A patch of protein surface that mixes lysine and arginine side chains with exposed hydrophobic groups poses a double problem. A binder must offer polar partners that compete with water for the charges, while also covering the nonpolar groups. The site considered here, on a TIGR02453 family protein, is of this kind and is built mostly from loops. The binder is a 69-residue miniprotein with three helices.

The target sequence is: MDFKNLVEFLKALNTNNSKEWMDANRKWYKEVRDDFIKWLDHMNLSLAEIDAEYFDTPGKKGINRINNNLMFHPNKPVYKDHFGAGLDKRPLTGDFYIEIGIERCIMAGGFWRPDAATLKSIRDAIDYDGENLKKIVEKKSFKNTFGGLYEDVKLVKAPKGFPNDHKYIDFLRNKTFAVAHEFATNEVFRGDFEEKIINVYKEMLPFRRYLNKAVTVV

The starting design is: MSEEEKKRVKELKEEARELSLEIRIKFGHDSNLLEFVAEVYDAIEEGVLNTEEGLKEVIELLEKILAKE

Co-folded model of the target and the binder:
């Protein structure tokens, strides 16, 4: 993957964030996007070697579009300032997300303010099996990589159907069950970048499997 | 808003949520479609999508997505 070309494209797009500029530079965009899709397919092979349950998601399906949704966010720029993709995208589960931006990259997973049914499924799993979630998120290497669960707005009280003195009340009050690893974009140019992705994927995997099992239990 | 209008808005929100779930089941590996349905859900929950007209427009888009197969 030519990440230098990808970052140069993003810088130019960010400076010239308009449909007119994108139309004039459509060939450059397609070159970068197609190279990124190809790289996602390469990463699929690498991740499938280390995860026996890996769900192969074609890079062309995993990649997010470059356009912002102006229907709900009319004040955003026309185009995003990053390329993003989900890997291991089993239907109705949380994927492994990777984002390559101009100055900042993210690898993330879990559920970001999920719908009520998904949230209930996660909370039911915590009620039943919260000790295993605790062990996962309190592991030293997990904390070093992700810093813990993403801090979002929490409920003041226990969610409906759970007592305020619940053993796992601190988990239950969350509305988001996700982790992220942020890093500087210059790391993508390092010879060990793909090894970093594999290591972060492996560290996140028990967390993602816990949550994904919770939301797919019938 | 009148009680009748509140009832119509509530019913449209429920319809939008149901169509979004159908998309998540049918197209659950497509990042662009999942991003859109997540944004619809967030817009409803945050009150951004709160008018009969806006909800009908979104429902039409969700129905077009489902009609693709």
């Amino acid at each position: 993957m030519d990440f230098k070309n990808l970052v140069e494209f993003l810088k130019a797009l960010n400076t010239n964030n308009s449909k007119e500029w994108m139309d004039a530079n459509r060939k450059w965009y397609k070159e970068v996007r197609d190279d990124f899709i190809k790289w996602l397919d390469h990463m699929n092979l690498s991740l499938a070697e280390i995860d026996a349950e890996y769900f192969d998601t074609p890079g062309k399906k995993g990649i997010n579009r470059i356009n912002n949704n102006l229907m709900f966010h009319p004040n955003k720029p026309v185009y995003k300032d990053h390329f993003g993709a989900g890997l291991d995208k089993r239907p109705l589960t949380g994927d492994f997300y990777i984002e390559i931006g101009i100055e900042r990259c993210i690898m993330a997973g879990g559920f970001w303010r999920p719908d009520a049914a998904t949230l209930k499924s996660i909370r039911d799993a915590i009620d039943y099996d919260g000790e295993n979630l605790k062990k996962i998120v309190e592991k030293k290497s997990f904390k070093n990589t992700f810093g813990g669960l993403y801090e979002d707005v929490k409920l003041v009280k226990a969610p409906k159907g759970f007592p305020n003195d619940h053993k796992y009340i601190d988990f239950l009050r969350n509305k988001t069950f996700a982790v992220a690893h942020e890093f500087a974009t210059n790391e993508v140019f390092r010879g060990d970048f793909e090894e970093k992705i594999i290591n972060v994927y492996k560290e996140m995997l028990p967390f993602r499997r816990y949550l994904n099992k919770a939301v797919t239990v019938v | 808003m009148s009680e009748e209008e509140k009832k119509r808005v509530k019913e449209l929100k429920e319809e939008a949520r149901e169509l979004s779930l159908e998309i998540r089941i049918k197209f659950g590996h497509d990042s662009n479609l999942l991003e859109f349905v997540a944004e619809v859900y967030d817009a409803i929950e945050e009150g951004v999508l709160n008018t009969e007209e806006g909800l009908k427009e979104v429902i039409e888009l969700l129905e077009k997505i489902l009609a693709k197969e």

However plausible they seem, the structures and binding effects described here are all computed, and none is measured.

At the start, Arg24 and Ile25 in the binder's first helix rest against target Leu92. Binder residues 29 to 32, leading into the second helix, follow the target from Lys61 to Arg65. Further along, binder Glu35 pairs with target Lys80, Glu39 hydrogen-bonds to target Asn69, and Tyr41 lies against target Pro114 and Asp115. Several nonpolar binder side chains gather around target Phe72. Each trial mutates the best design so far, called the template, and is compared with it.

Trial 1 makes the mutation K56E, and predicted affinity is about the same. Binder position 56 lies in the third helix, where neither lysine nor glutamate keeps up a contact with the target. The charge reversal is probably too remote to matter, and the template stays as it is.

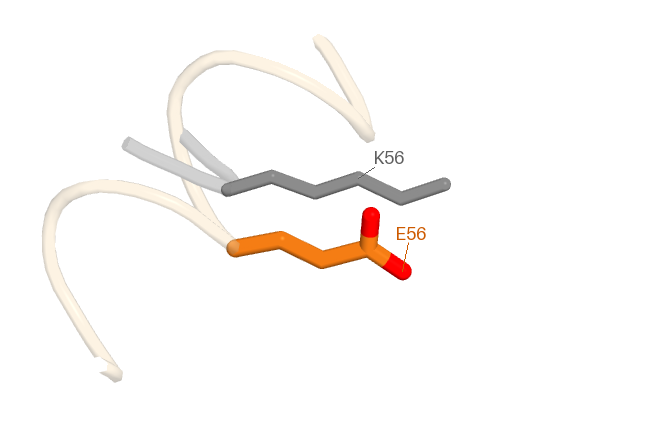
The mutation K56E, with the old side chain in gray and the new one in orange; target residues are blue in the close-ups, but none is near enough to appear here. Only one of the repeated predictions is pictured each time, with dashes for its possible hydrogen bonds; the discussion ignores those that don't recur across predictions.

Trial 2 combines R24L, E39D and A43G, giving a far poorer predicted binder. In the template, Arg24 forms a salt bridge with target Asp115, Glu39 meets target Asn69 and Phe72, and Ala43 also touches that ring. Leucine removes a charge, aspartate shortens a side chain, and glycine gives up a methyl group while tending to destabilize a helix. Any of these could hurt, but the variant cannot be placed reliably on the target, so its contacts are unknown.

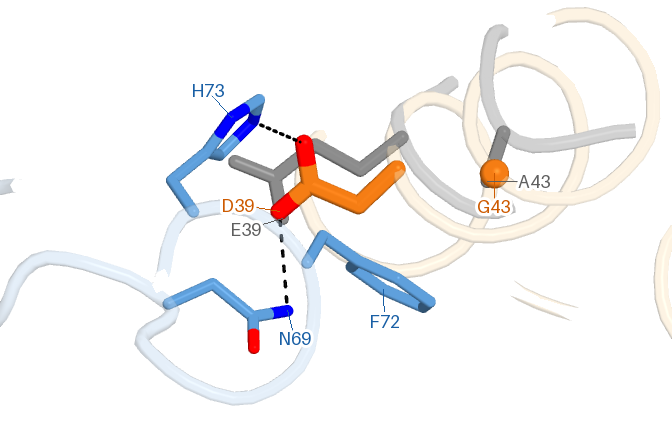
E39D and A43G beside target Asn69, Phe72 and His73.

Trial 3 introduces L33K, which is predicted to bind more tightly and becomes the template. Neither side chain at this position in the binder's second helix makes a lasting contact with the target, so direct contacts do not explain the gain. Lysine may suit the local surroundings within the binder better, though that is conjecture.

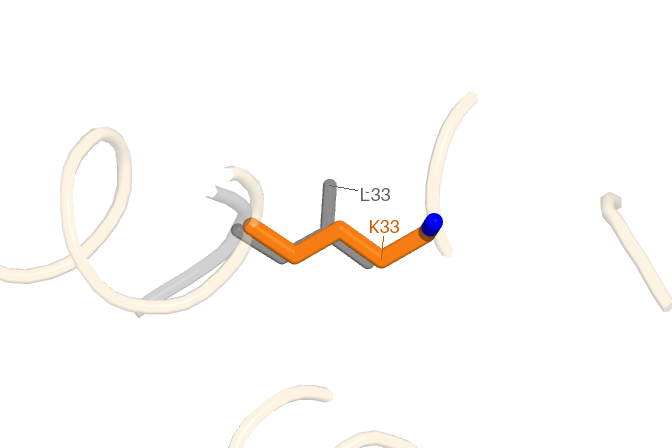
L33K, with no target residue close enough to draw.

Trial 4 tries K56E on the new template, and predicted affinity again hardly moves. Binder residue 56 remains out of contact with either charge, and the lysine stays.

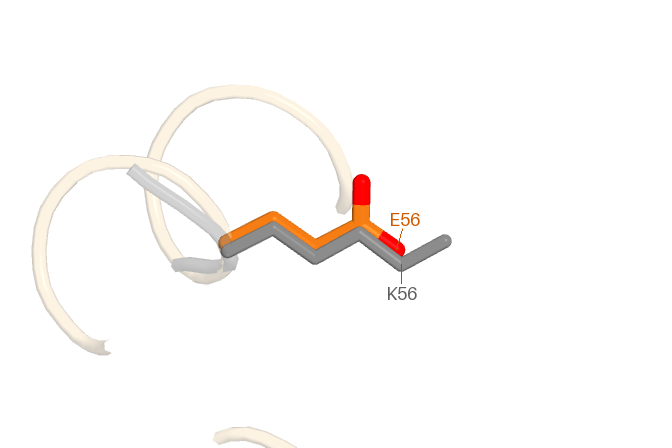
K56E, again with no target residue within drawing range.

Trial 5 makes L21I, N32I and F36I together, and predicted affinity is far lower. Binder Asn32 hydrogen-bonds to the backbone of target Arg65; isoleucine still leans on that residue, but its side chain cannot form the bond. Binder position 21 loses a faint contact with target Leu92, and position 36 grazes target Arg65 instead of Asn69 and Phe72. Binder Leu61 also leaves target Met71. The lost hydrogen bond and altered helix packing around the β-branched isoleucines are both plausible causes, and this trial cannot separate them.

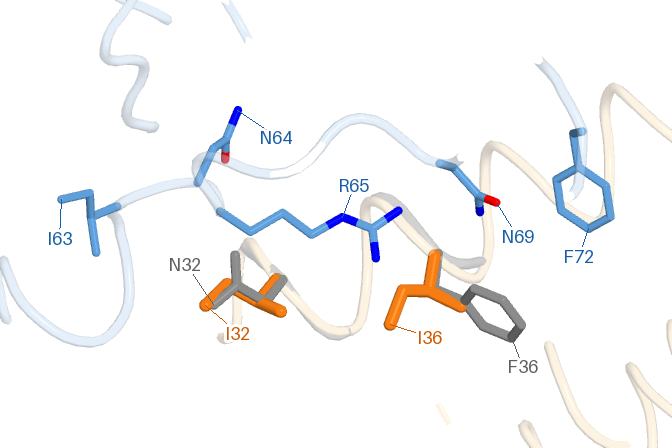
N32I and F36I with target Ile63, Asn64, Arg65, Asn69 and Phe72.

In trial 6, E35D, E39Q and Y41F yield a design predicted to bind much more weakly. In the template, Glu35 pairs with target Lys80, Glu39 pairs with target Arg65, and Tyr41 hydrogen-bonds to the backbone of target Pro114. The mutations remove a methylene, a charge and a hydroxyl, respectively, and no dependable bound arrangement emerges. Conservative substitutions can thus be costly in combination, perhaps because they alter the very groups that make polar contacts.

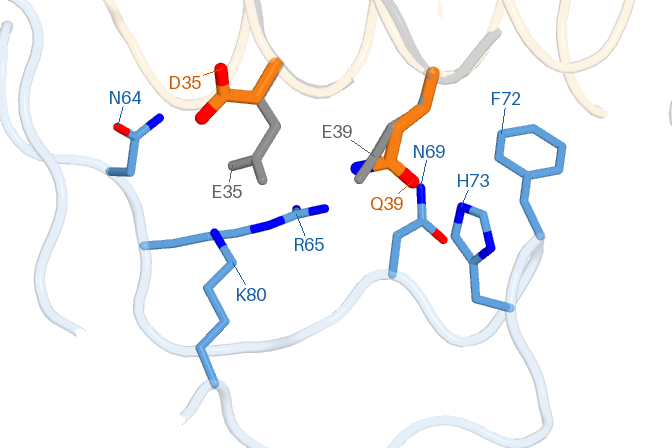
E39Q and E35D, overlaid on the template's pose, near target Arg65, Asn69, Phe72 and Lys80.

Trial 7 brings R24K, V40K and Y41W, and the result is a much poorer predicted binder. Its position on the target is uncertain, so only the old contacts offer clues. Lysine keeps the charge of binder Arg24 but lacks its broad guanidinium group for pairing with target Asp115. V40K puts a charge where valine meets target Phe72, and tryptophan adds bulk beside target Pro114. The loss cannot be assigned to any one of them.

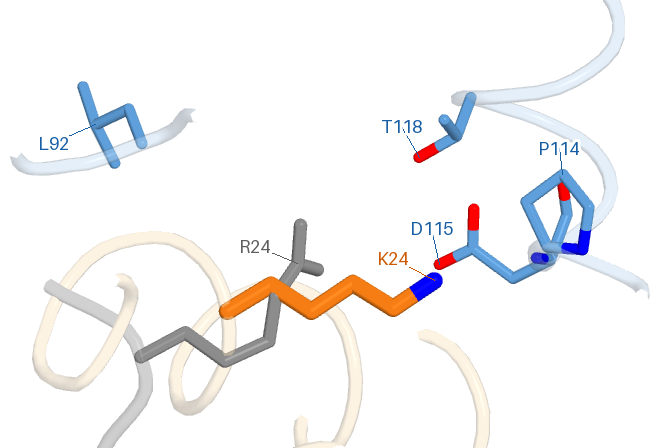
R24K among target Leu92, Pro114, Asp115 and Thr118.

Trial 8 combines Y41N, V48I and K68E, and predicted affinity is higher. Binder Asn41 gives up the tyrosine's contacts with target Pro114 but stays against Asp115, so an aromatic ring is not essential here. In a binder loop, Ile48 is one carbon larger than valine and now reaches target Phe72. Binder residue 68 has no stable contact before or after. Better coverage of the phenyl ring is an appealing explanation, but no variant tests it alone. All three mutations enter the template.

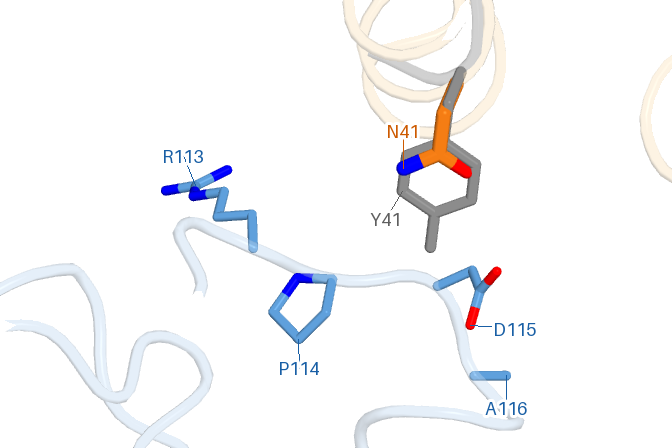
Y41N next to target Arg113, Pro114, Asp115 and Ala116.

Trial 9, H29Y, leaves predicted affinity essentially unchanged. Histidine and tyrosine at this binder loop position both lie against target Lys61. Either flat ring seems able to supply that contact, and the template keeps histidine.

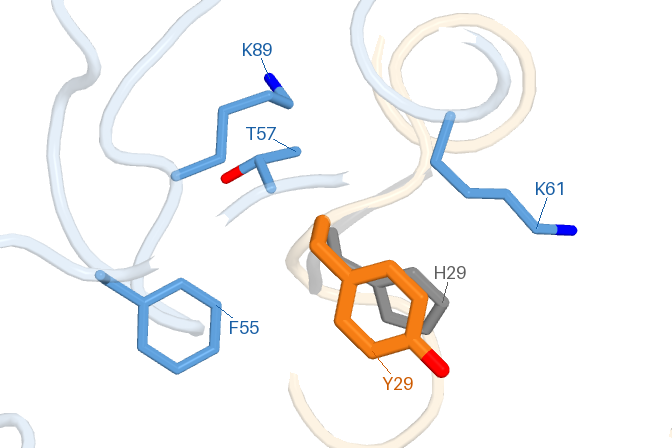
H29Y with target Phe55, Thr57, Lys61 and Lys89.

Trial 10 makes E35D alone, and the variant is predicted to bind more weakly. In the current template, Glu35 forms salt bridges with target Arg65 and Lys80. Aspartate loses these and hydrogen-bonds to target Asn64 instead. Since the charge is identical, the likely issue is reach: with one methylene fewer, the carboxylate falls short of its positive partners.

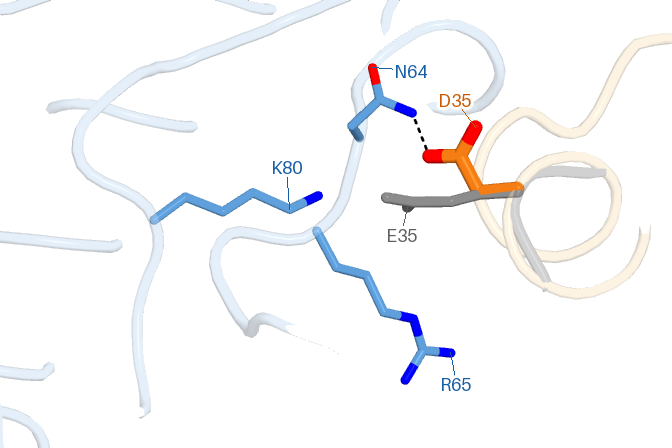
E35D facing target Asn64, Arg65 and Lys80.

With I25E, H29N and S31D in trial 11, predicted affinity is much lower. In the template, Ile25 covers target Leu92, His29 touches target Lys61, and Ser31 nestles against target Gly62 and Asn64 while hydrogen-bonding to the target backbone. The variant has no trustworthy bound structure. Carboxylates are costly to strip of water, so placing them at a hydrophobic contact and in a snug backbone site may be responsible, as may the loss of the ring.

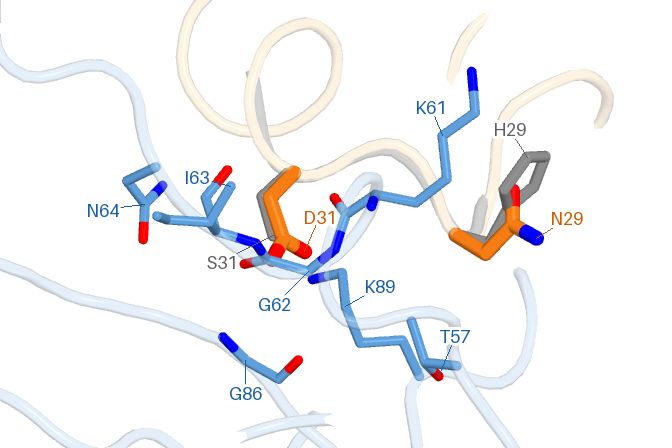
S31D and H29N, superimposed on the template's pose, near target Lys61, Gly62, Asn64 and Lys89.

Trial 12 introduces D30Y, a far poorer predicted binder. Asp30, in the loop after the binder's first helix, forms a salt bridge with target Lys61. With tyrosine there, the binder no longer settles convincingly on the target. A single mutation pins the effect to this position, although lost charge and added bulk both remain possible reasons.

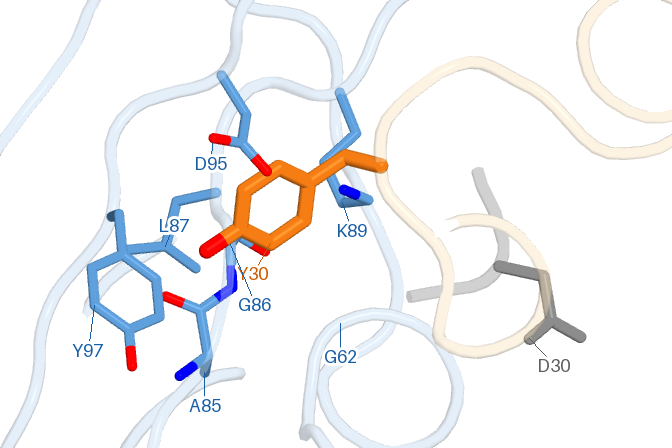
D30Y, laid onto the template's pose, with target residues including Gly62, Gly86, Lys89 and Tyr97.

Trial 13 makes S31G, and binding is predicted to be much weaker. Binder Gly31 retains the backbone-to-backbone hydrogen bond with target Lys61. It loses serine's additional bonds to the backbone of target Lys61 and Gly62, along with the close fit against Gly62 and Asn64. A new contact between binder Glu35 and target Asn64 does not compensate. The small hydroxyl side chain appears to act as an anchor, and glycine's flexibility may add to the cost.

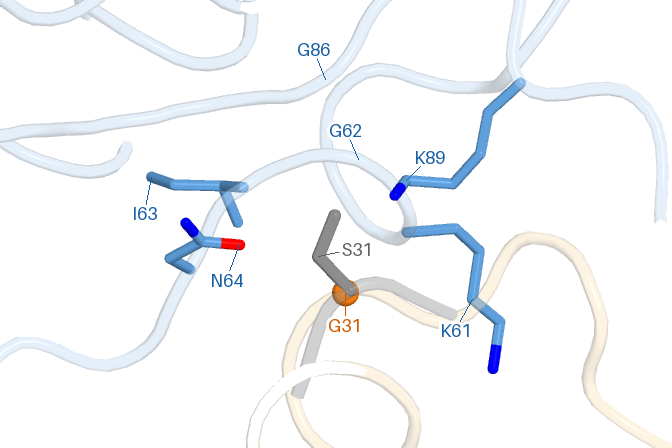
S31G alongside target Lys61, Gly62, Ile63 and Asn64.

Trial 14 joins G28T, E39Y and N41E, and predicted affinity is far lower. In the template, Gly28 only brushes target residues 89 to 91, Glu39 engages target Arg65, Asn69 and Phe72, and Asn41 touches target Asp115. Threonine may strain the binder loop, tyrosine cannot keep the salt bridge to Arg65, and the new glutamate may be repelled by Asp115. With no reliable model of this complex, all three remain suspects.

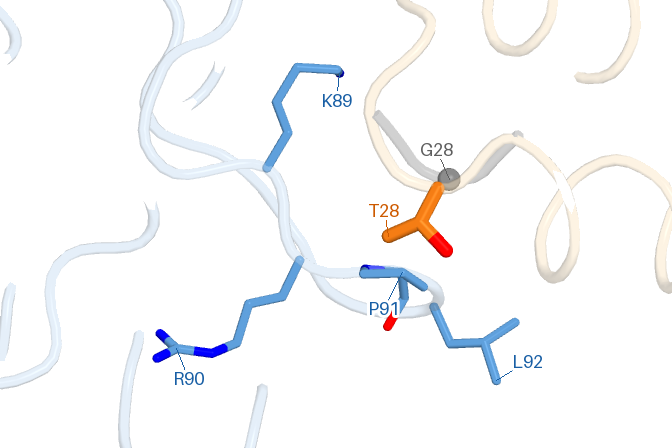
G28T, placed on the template's pose, beside target Lys89, Arg90, Pro91 and Leu92.

Trial 15 tests E35Y, which is predicted to bind far more weakly. Tyrosine loses glutamate's salt bridges to target Arg65 and Lys80 and finds no steady partner. The effects spread: binder Ser31 loses its packing against target Asn64, and binder Ile48 leaves target Phe72. New hydrogen bonds from binder Asn32 to the backbone of target Ile63, and from binder Glu39 to target His73, do not offset this. Together with E35D, the result suggests that position 35 needs both negative charge and sufficient length.

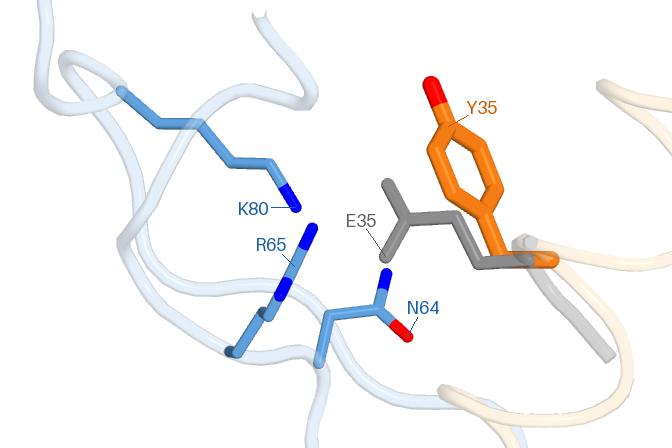
E35Y near target Asn64, Arg65 and Lys80.

Trial 16, L34M, gives a better predicted binder and is carried into the template. Leucine and methionine at this position in the binder's second helix both just skim target Lys89, so the contacts leave the gain unexplained. The unbranched, more flexible methionine may fit its surroundings more easily.

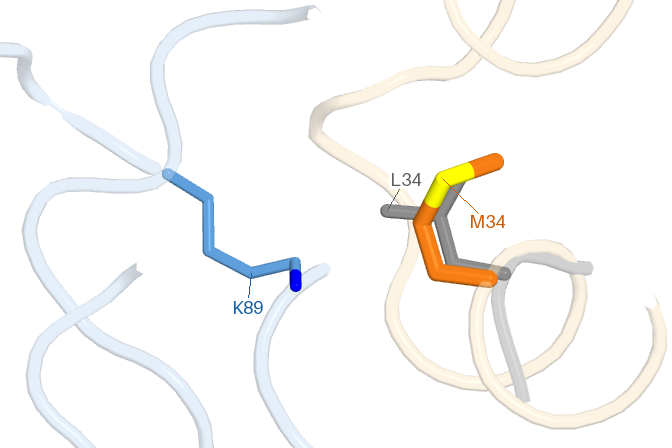
L34M beside target Lys89.

Trial 17 makes E46L, with no appreciable change in predicted affinity. Glu46, in the binder's second helix, has only a glancing contact with target His73, and leucine has no persistent one. Elsewhere, binder Asp42 gains a salt bridge with target Arg113 while binder Ile48 loses touch with target Phe72. These shifts may cancel or may each be minor, and the mutation is not kept.

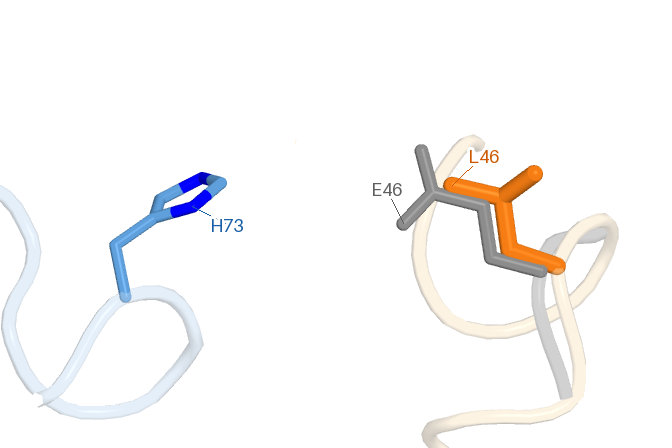
E46L near target His73.

The best design overall carries L33K, L34M, Y41N, V48I and K68E. It is a far better predicted binder than the starting design, and its interface is modelled with confidence.

Its sequence is: MSEEEKKRVKELKEEARELSLEIRIKFGHDSNKMEFVAEVNDAIEEGILNTEEGLKEVIELLEKILAEE

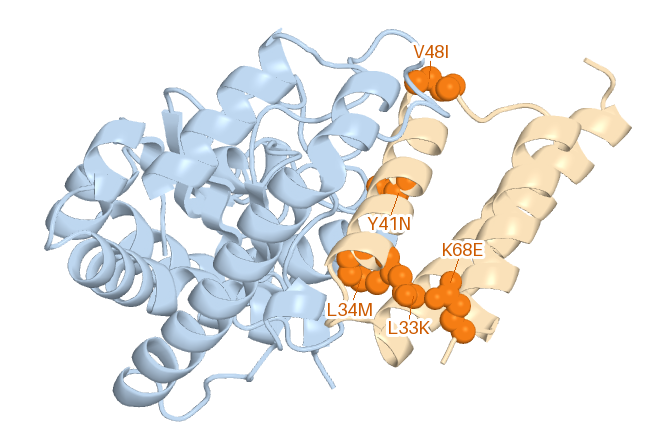
The whole final complex, with the target in pale blue, the binder in pale orange, and the side chains that differ from the start as orange spheres.

For this target, the predictions favor well-placed acidic side chains and a close fit to exposed backbone. Single mutations give the clearest evidence: aspartate at binder position 30 pairs with target Lys61, serine at 31 bonds to the target backbone around Gly62, and glutamate at 35 reaches target Lys80. The models also support keeping binder Arg24 and Ile25 on target Leu92, Asn32 on the backbone of target Arg65, and Glu39 on target Asn69, although these positions are only mutated in groups.

Around target Phe72, the favored design places nonpolar side chains at binder positions 40, 43, 48, 49 and 58, with binder Leu61 on target Met71. Binder Lys33 and Met34 are preferred for reasons the contacts do not reveal. Binder position 41 accepts asparagine, and positions 29, 46 and 56 tolerate the substitutions tried. The predictions argue against shortening Glu35, replacing Asp30 or Glu35 with a bulky neutral ring, or removing the side chain of Ser31. Less directly, they also discourage putting charges where the binder's nonpolar side chains cover target Leu92 and Phe72.